The target is bacterial holo-[acyl-carrier-protein] synthase.

Target sequence: MILGIGTDLVEIQRIRDSIAKGNRLARRILTPAEQSYVEEKQDPAPFIAARFAAKEAILKALGTGLADGINWTDMEIQRDAKGAPSVHLSGRAAEIATTKGVQTIHISLSHTRNQALAFALAEGNPPQ

Starting nanobody, numbered sequentially along the chain: EVQLVESGGGLVQAGGSLRLSCVASGITVDDHTLAWYRQPPGNERDWVATIIEEVTSYADSVKGRFTVSRDNAKNTLYLQMNSLEPEDTATYYCWDGDNEIWGQGTLVTVSS

Predicted complex (target, then binder):
Amino acid sequence: MILGIGTDLVEIQRIRDSIAKGNRLARRILTPAEQSYVEEKQDPAPFIAARFAAKEAILKALGTGLADGINWTDMEIQRDAKGAPSVHLSGRAAEIATTKGVQTIHISLSHTRNQALAFALAEGNPPQ
Amino acid sequence: EVQLVESGGGLVQAGGSLRLSCVASGITVDDHTLAWYRQPPGNERDWVATIIEEVTSYADSVKGRFTVSRDNAKNTLYLQMNSLEPEDTATYYCWDGDNEIWGQGTLVTVSS
């Protein structure tokens, strides 16, 4: 059953502004694998924005946040064999998801020139 | 020592506006992940908004009504709250995610 949904929309220009100050944002929110992926792009900003939006959407779908001990890197946005985005949870994010009865998180990512959008759906069985 | 001090809470009628401030010492607000949380009476603490560098995010219940920002010269984080509803009644907390430090909180009461 659906246990939660979340969506987030991120202005790509804000990501560009953060990149211009250094690469601290990417190092703080992306795993090494995610950093390698976005760095392969000619323009990494939309891909960084999409991953930030995805992580925010996942947190909303789980009904939790960073103050619950979750690190940004507990969420890794990946590509499956067909190239569709997926997420791997680790650390405290995985523990909270298990406690809430979440078995699968589905994500969908999109962007325009100006904005990145993510949608997350948490699926599983409600806790007893 | 890192300290966060909230202010600006008070009693306001529904539909009104308030701006909360969180003055930081021992950190630079520009360099940290900062957030606002709120705790309604008798309930758990709920996430409200986060700011990291130039990027902001909001809980769905406040999006479009609340705006988080900062003033680096005053080392202060702000929460502008517009179109307040009785459900926004809570103690609002500033949080530094890099040090995991909370402020003392400021009470906002929204009357109908």

Every structure and every effect on binding described here is a computer prediction, not a measurement.

The first mutant combines D31E in CDR1 with G97H in CDR3. The binder's Asp31 forms a salt bridge with target Arg24 and backbone hydrogen bonds to Arg24 and Arg28, while Gly97 has no lasting contact. The mutant ranks better and becomes the working design. Glu31 rests against Arg24 and keeps the bond to Arg28, and His97 reaches target Leu66 and hydrogen-bonds to the backbone of Ile70. The salt bridge goes, as does a bond from binder Glu53 to the backbone of target Leu25. Giving position 97 a side chain plausibly adds useful contact, but neither mutation is tested alone.

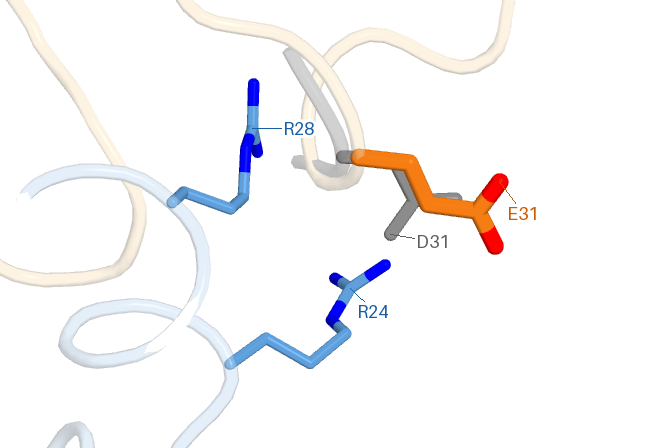
D31E beside target Arg24 and Arg28, with the old side chain in gray, the new one in orange and target residues in blue. Here and below, any dashes link polar atoms that lie close in one sampled model; only those that persist from model to model count as bonds in the text.

S57T adds a methyl group to a CDR2 serine that touches target Phe52 and Glu56 and hydrogen-bonds to the latter. This ranks worse, so serine stays. Thr57 touches the same residues but lacks the hydrogen bond, a loss that may outweigh a new contact between binder Ile52 and target Trp72.

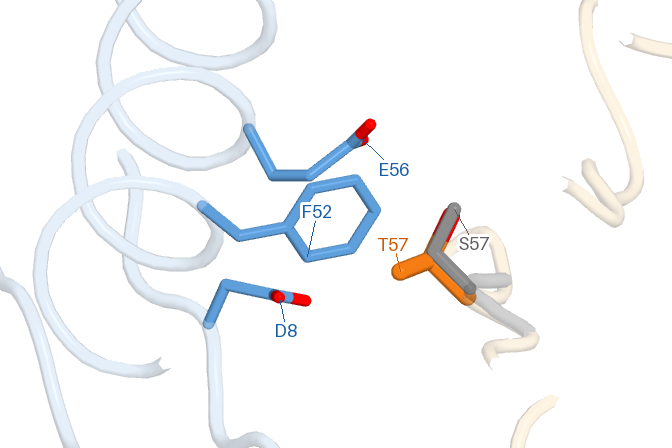
S57T with target Asp8, Phe52 and Glu56.

Next, T56W is paired with W95D. In CDR2, Thr56 only grazes target Arg14; in CDR3, Trp95 lies against target Leu66 and Ala67. The ranking is about the same, and the working design is retained. Trp56 leans on Arg14, Asp95 makes no steady contact, and framework Tyr37 and Trp47 gain contacts with the target loop at Gly65 and Leu66, while binder Glu31 and Glu54 lose some of theirs. Gains and losses may cancel, so this does not show that Trp95 is dispensable.

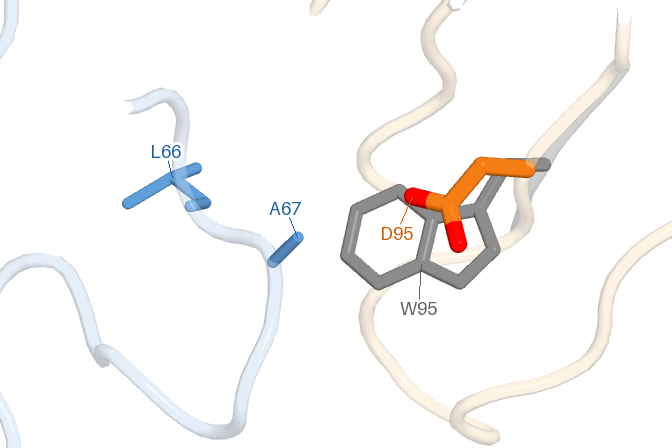
W95D near target Leu66 and Ala67.

V55L lengthens a CDR2 side chain that sits against target Arg14 and Phe52. The result ranks better, and Leu55 is carried forward. It keeps those contacts and also engages target Ile15 and Leu25, although binder Glu31 slips off Arg24. The extra carbon probably fills this largely hydrophobic pocket more completely.

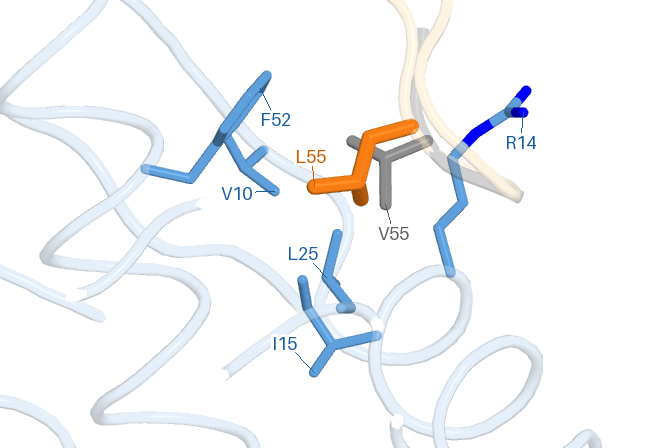
V55L among target Val10, Arg14, Ile15, Leu25 and Phe52.

T33G and L55F come together. The first removes the CDR1 threonine that hydrogen-bonds to target Arg28, and the second puts a ring where leucine meets target Arg14, Ile15, Leu25 and Phe52. The pair ranks far worse and is dropped. No reliable binding arrangement is predicted, so there are no new contacts to read. Glycine could leave a gap, phenylalanine could crowd the pocket, or both.

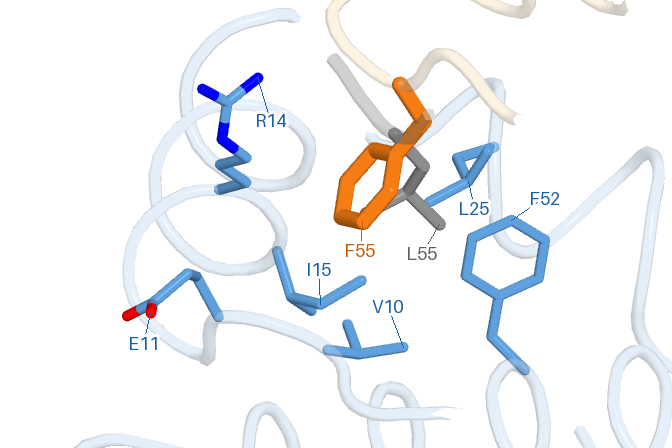
L55F with target residues including Arg14, Ile15, Leu25 and Phe52.

L55W, on its own, replaces the same pocket leucine with the largest aromatic side chain. It ranks far worse than the working design. Trp55 touches target Val10, Arg14 and Phe52 but misses Ile15 and Leu25, and binder Trp47, Ile52 and Glu54 each lose contact. The rigid ring seems too bulky to sit where leucine does, so being hydrophobic is not enough.

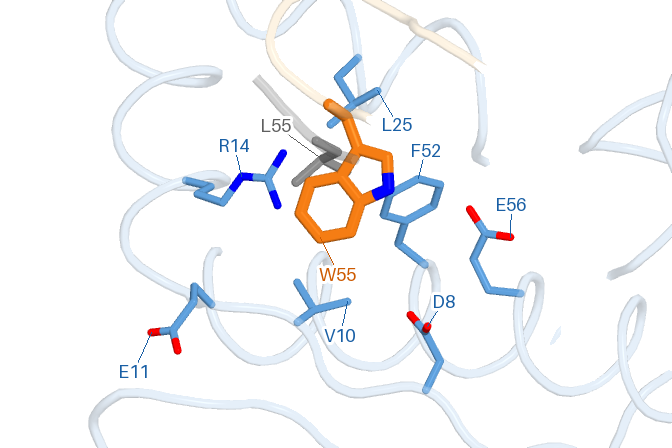
L55W with target residues including Val10, Arg14, Leu25 and Phe52.

H97Q changes the CDR3 histidine, which in the working design touches target Leu66 and hydrogen-bonds to Asn71 and the backbone of Ile70. The ranking hardly moves, and histidine is kept. Gln97 preserves the Leu66 contact and the backbone bond, giving up only the bond to Asn71. A polar side chain of similar reach appears able to do much the same job.

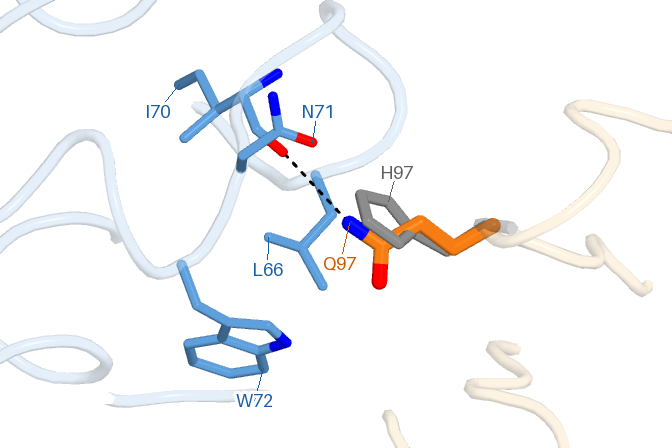
H97Q beside target Leu66, Ile70, Asn71 and Trp72.

The next mutant carries T33K and T56S. Binder Thr33 hydrogen-bonds to target Arg28, whereas Thr56 only brushes target Arg14 and Phe52. It ranks far worse and is set aside. The prediction finds no dependable placement for the nanobody. A long, positive lysine next to Arg28 is the likelier cause on chemical grounds, though the serine's share is unknown.

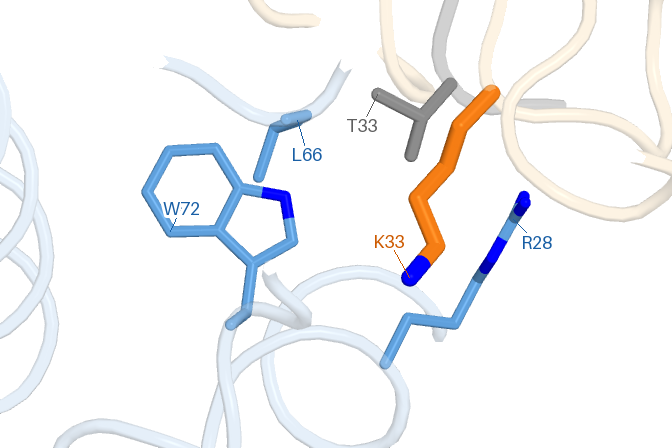
T33K near target Arg28, Leu66 and Trp72.

D30G and I52L alter CDR1 and CDR2. Asp30 lies at the fringe of target Arg24 and Arg28, and Ile52 nestles against target Leu25, Arg28, Phe52 and Trp72. This combination ranks worse, leaving the working design unchanged. Gly30 has no stable contact, Leu52 loses both aromatic partners, and binder Glu53 loses a salt bridge to Arg28. Leucine branches farther from the backbone than isoleucine and may fit less well, but removing a negative charge near the arginines could also matter.

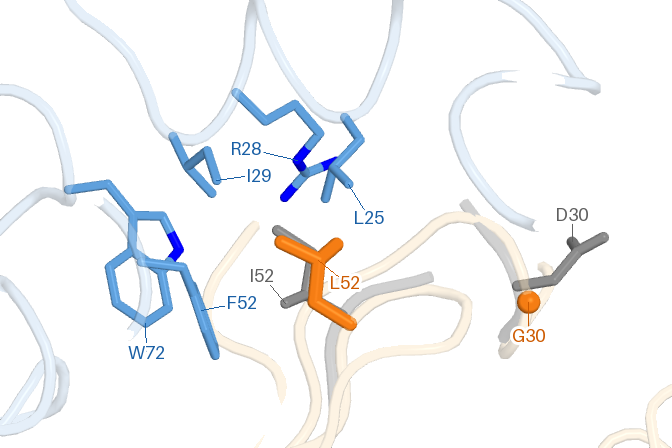
I52L and D30G with target Leu25, Arg28, Ile29, Phe52 and Trp72.

E53Y and L55H both lie in CDR2. Glu53 forms salt bridges with target Arg24 and Arg28, hydrogen-bonds to Ser18 and touches Leu25, while Leu55 occupies its pocket. Together they rank far worse and are discarded. Tyr53 lies against Arg24 and Leu25 without the polar bonds, His55 keeps only Leu25 and Phe52, and binder Ile52 and Glu54 also shed contacts. Lost charge pairing and a polar ring in a greasy pocket are both plausible costs.

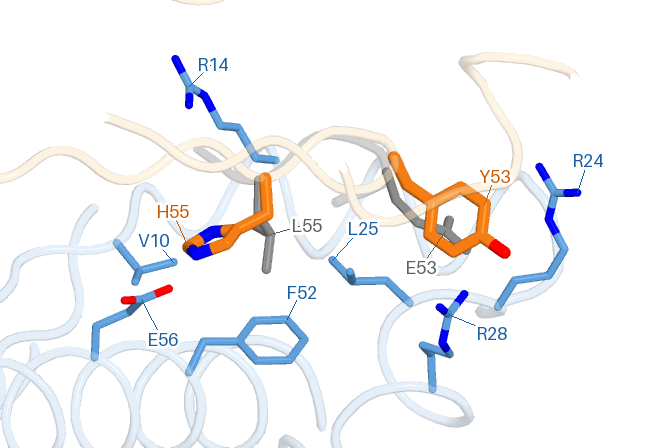
L55H and E53Y with target residues including Arg14, Arg24, Leu25, Arg28 and Phe52.

T33P with S57M replaces the binder hydroxyls that bond to target Arg28 and Glu56, respectively. The mutant ranks worse and is not kept. Pro33 contacts Arg28 and Trp72, and Met57 contacts Phe52 and Glu56, but both hydrogen bonds are gone. So are the backbone bond from binder Glu31 to Arg28 and contacts made by Trp47 and Ile52. Proline may distort the backbone, or methionine may be a poor substitute beside an acidic residue.

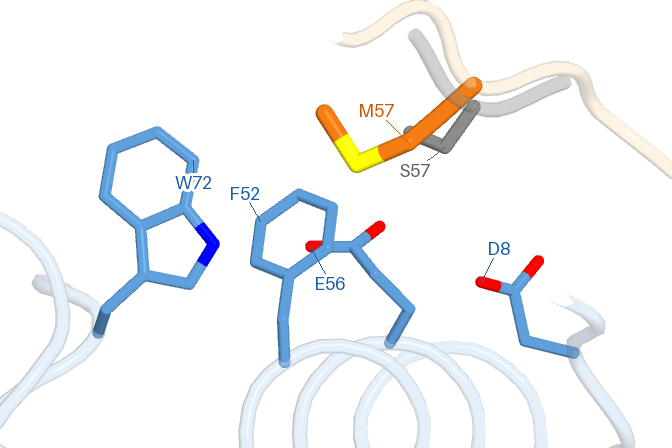
S57M with target Asp8, Phe52, Glu56 and Trp72.

T33V swaps the hydroxyl that bonds to target Arg28 for a methyl group, preserving the side chain's shape. It ranks better and becomes the working design. Val33 settles against Arg28 and Trp72, and binder Thr50 now touches Trp72 too. The gain comes despite losing the hydrogen bond, the salt bridge from binder Glu53 to Arg28 and the bond from His97 to target Ile70. Compact nonpolar contact with the tryptophan is apparently worth more here than those polar interactions.

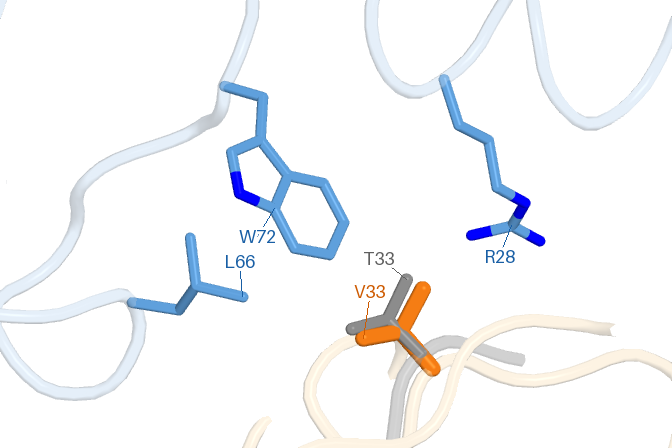
T33V beside target Arg28, Leu66 and Trp72.

I52K and L55R introduce positive charges into CDR2. Ile52 currently touches target Leu25, Arg28, Ile29 and Trp72, and Leu55 touches Arg14, Ile15, Leu25 and Phe52. The ranking is far worse, so both old residues remain. The complex cannot be modelled with confidence. Burying charges on a hydrophobic surface bordered by arginines is probably costly, though the two effects cannot be separated.

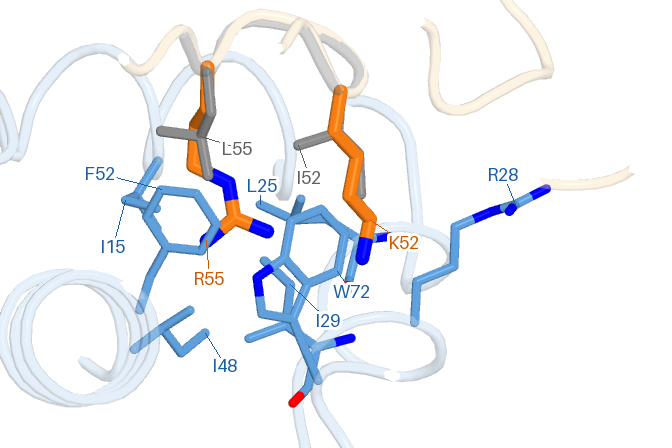
I52K and L55R, laid onto the earlier design's pose, with target residues including Ile15, Leu25, Arg28, Phe52 and Trp72.

V33Q puts a longer, polar side chain where valine meets target Arg28 and Trp72. This mutant ranks far worse and is rejected. Gln33 touches Trp72 and even hydrogen-bonds to it, but leaves Arg28. Binder Thr50 loses Trp72, and His97 loses its bond to target Asn71. The site likely needs a compact residue, and a new hydrogen bond does not make up for disturbed neighbors.

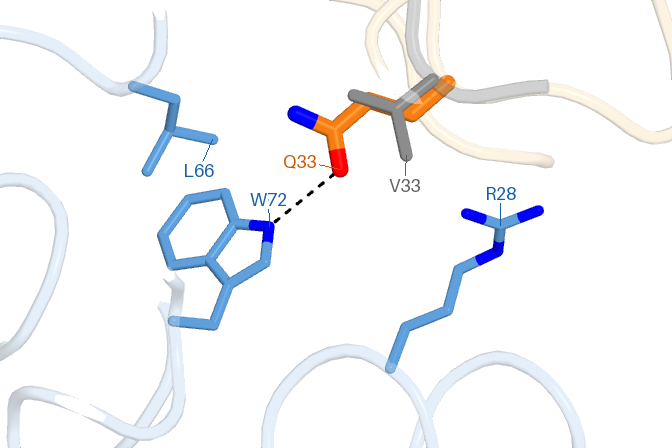
V33Q near target Arg28, Leu66 and Trp72.

S57T returns, now in a binder carrying Leu55 and Val33, where the serine still touches and hydrogen-bonds to target Glu56. This time it ranks about level with the working design, which keeps serine. Thr57 bonds to both Glu56 and Asp8 and touches Phe52, while binder Glu54 loses its hold on target Arg14. Keeping the Glu56 bond may explain why the earlier penalty is absent. The same mutation can behave differently once other positions have changed.

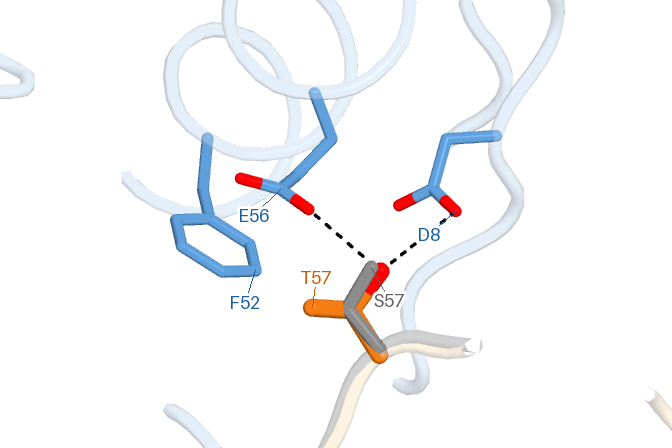
S57T in the updated binder, with target Asp8, Phe52 and Glu56.

I52V is combined with N99S. Binder Ile52 contacts target Leu25, Arg28, Ile29 and Trp72, while Asn99 in CDR3 has no consistent partner. The mutant ranks better, and both mutations pass into the working design. Val52 sits against Leu25, Phe52 and Trp72, and Ser99 also lacks steady contact. Valine keeps isoleucine's branching near the backbone and may fit the aromatic residues more neatly, but an indirect contribution from Ser99 cannot be excluded.

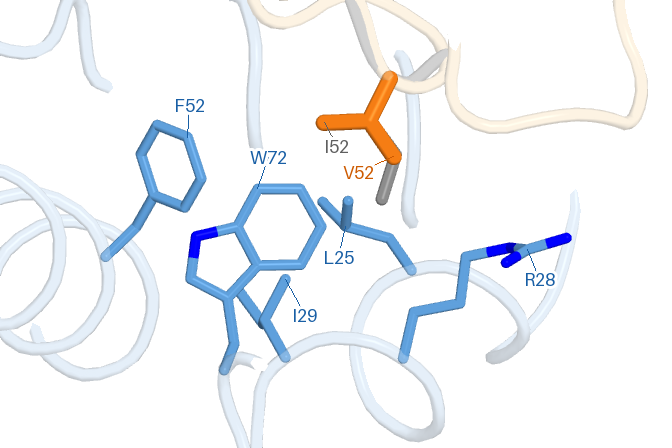
I52V among target Leu25, Arg28, Ile29, Phe52 and Trp72.

E54D and L55N change adjacent CDR2 residues. Glu54 touches target Arg14, Asp17 and Ser18, with a backbone hydrogen bond to Arg14 and a salt bridge to Lys21, and Leu55 fills the pocket alongside. The pair ranks far worse and goes no further. Asp54 keeps both polar interactions but loses the packing, Asn55 touches only Phe52, and binder Thr50 and Val52 leave Trp72. Binder Glu53 gains a bond to the backbone of target Leu25, evidently too little to compensate. The shorter acid and the polar amide may each contribute.

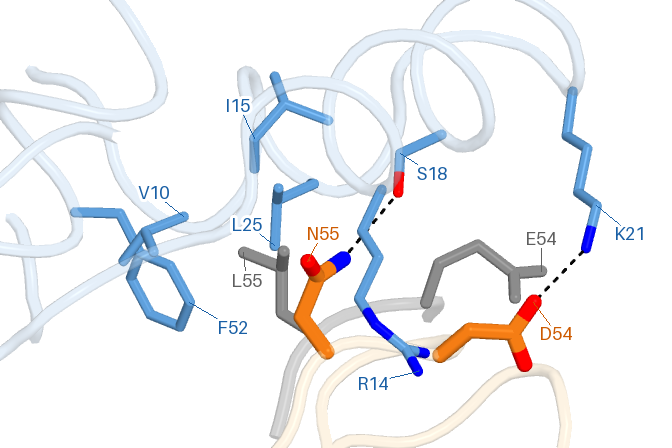
L55N and E54D with target residues including Arg14, Ile15, Lys21, Leu25 and Phe52.

V52S places a small hydroxyl side chain where the binder's valine meets target Leu25, Phe52 and Trp72. It ranks worse, and valine stays. Ser52 retains only Trp72, and binder Glu54 and Leu55 no longer rest against target Arg14. Serine probably offers too little nonpolar surface to seat this loop well.

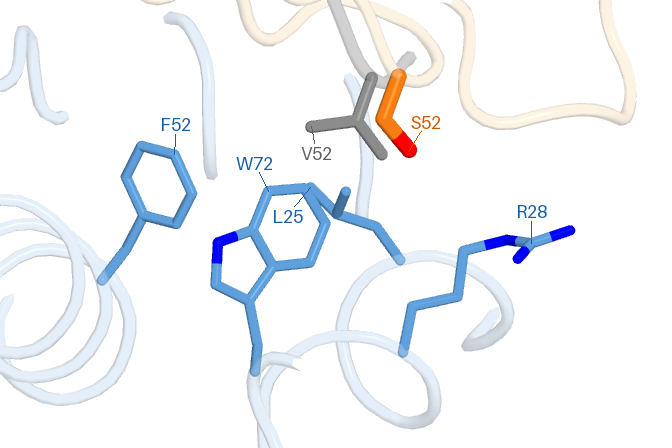
V52S with target Leu25, Arg28, Phe52 and Trp72.

L55D puts an acid in place of the leucine lying among target Arg14, Ile15, Leu25 and Phe52. The mutant ranks far worse and is not adopted. No trustworthy bound arrangement emerges. Even with Arg14 nearby, the likely cost of stripping water from a carboxylate, together with the lost hydrophobic contact, seems to dominate.

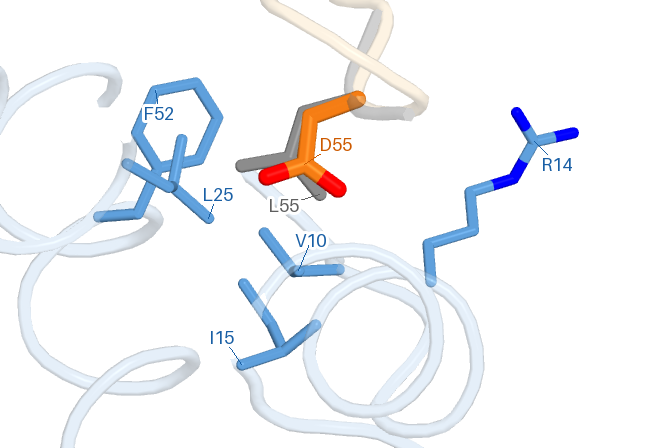
L55D, laid onto the earlier design's pose, with target Val10, Arg14, Ile15, Leu25 and Phe52.

The best design overall carries D31E, T33V, I52V, V55L, G97H and N99S. It ranks far better than the starting nanobody, and its interface is predicted with confidence.

Final sequence: EVQLVESGGGLVQAGGSLRLSCVASGITVDEHVLAWYRQPPGNERDWVATIVEELTSYADSVKGRFTVSRDNAKNTLYLQMNSLEPEDTATYYCWDHDSEIWGQGTLVTVSS

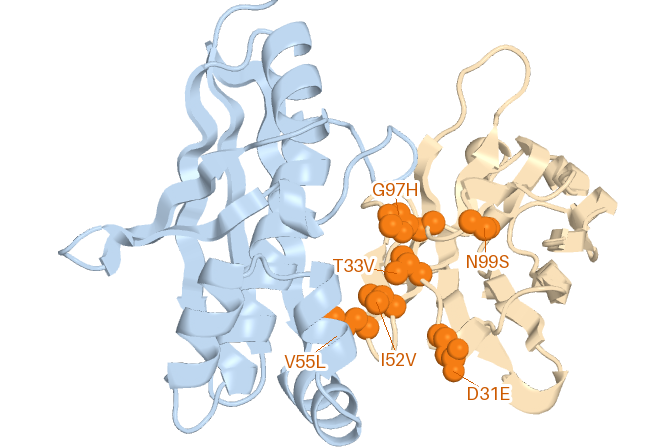
The whole final complex, with the target in pale blue, the binder in pale orange and side chains that differ from the start as orange spheres.

The predictions favor a binder that covers the target's hydrophobic surface at Ile15, Leu25, Phe52 and Trp72 with closely fitted aliphatic side chains. The clearest preferences, each supported by single mutations, are leucine at binder position 55 and valine at 33. Valine is also favored at 52, where it beats serine directly, although its advantage over isoleucine is seen only alongside N99S.

Around this core, the favored design sets acidic residues against the target's positive charges: Glu53 with Arg24, Glu54 with Lys21, Asp60 with Lys60 and Asp98 with Arg28. These pairings are modelled but not individually tested. Binder position 57 appears to suit a small hydroxyl side chain that bonds to target Glu56, and position 97 accepts histidine or glutamine beside target Leu66. Binder Tyr37, Trp95 and Trp102 cover target Ala67.

The predictions argue against bulky rings or polar and charged groups at binder position 55, long polar side chains at 33, and serine at 52. Mutants that place positive charges at these positions also fare badly, though always with a second mutation present. Across this core, a snug nonpolar fit is expected to help binding more than an extra hydrogen bond.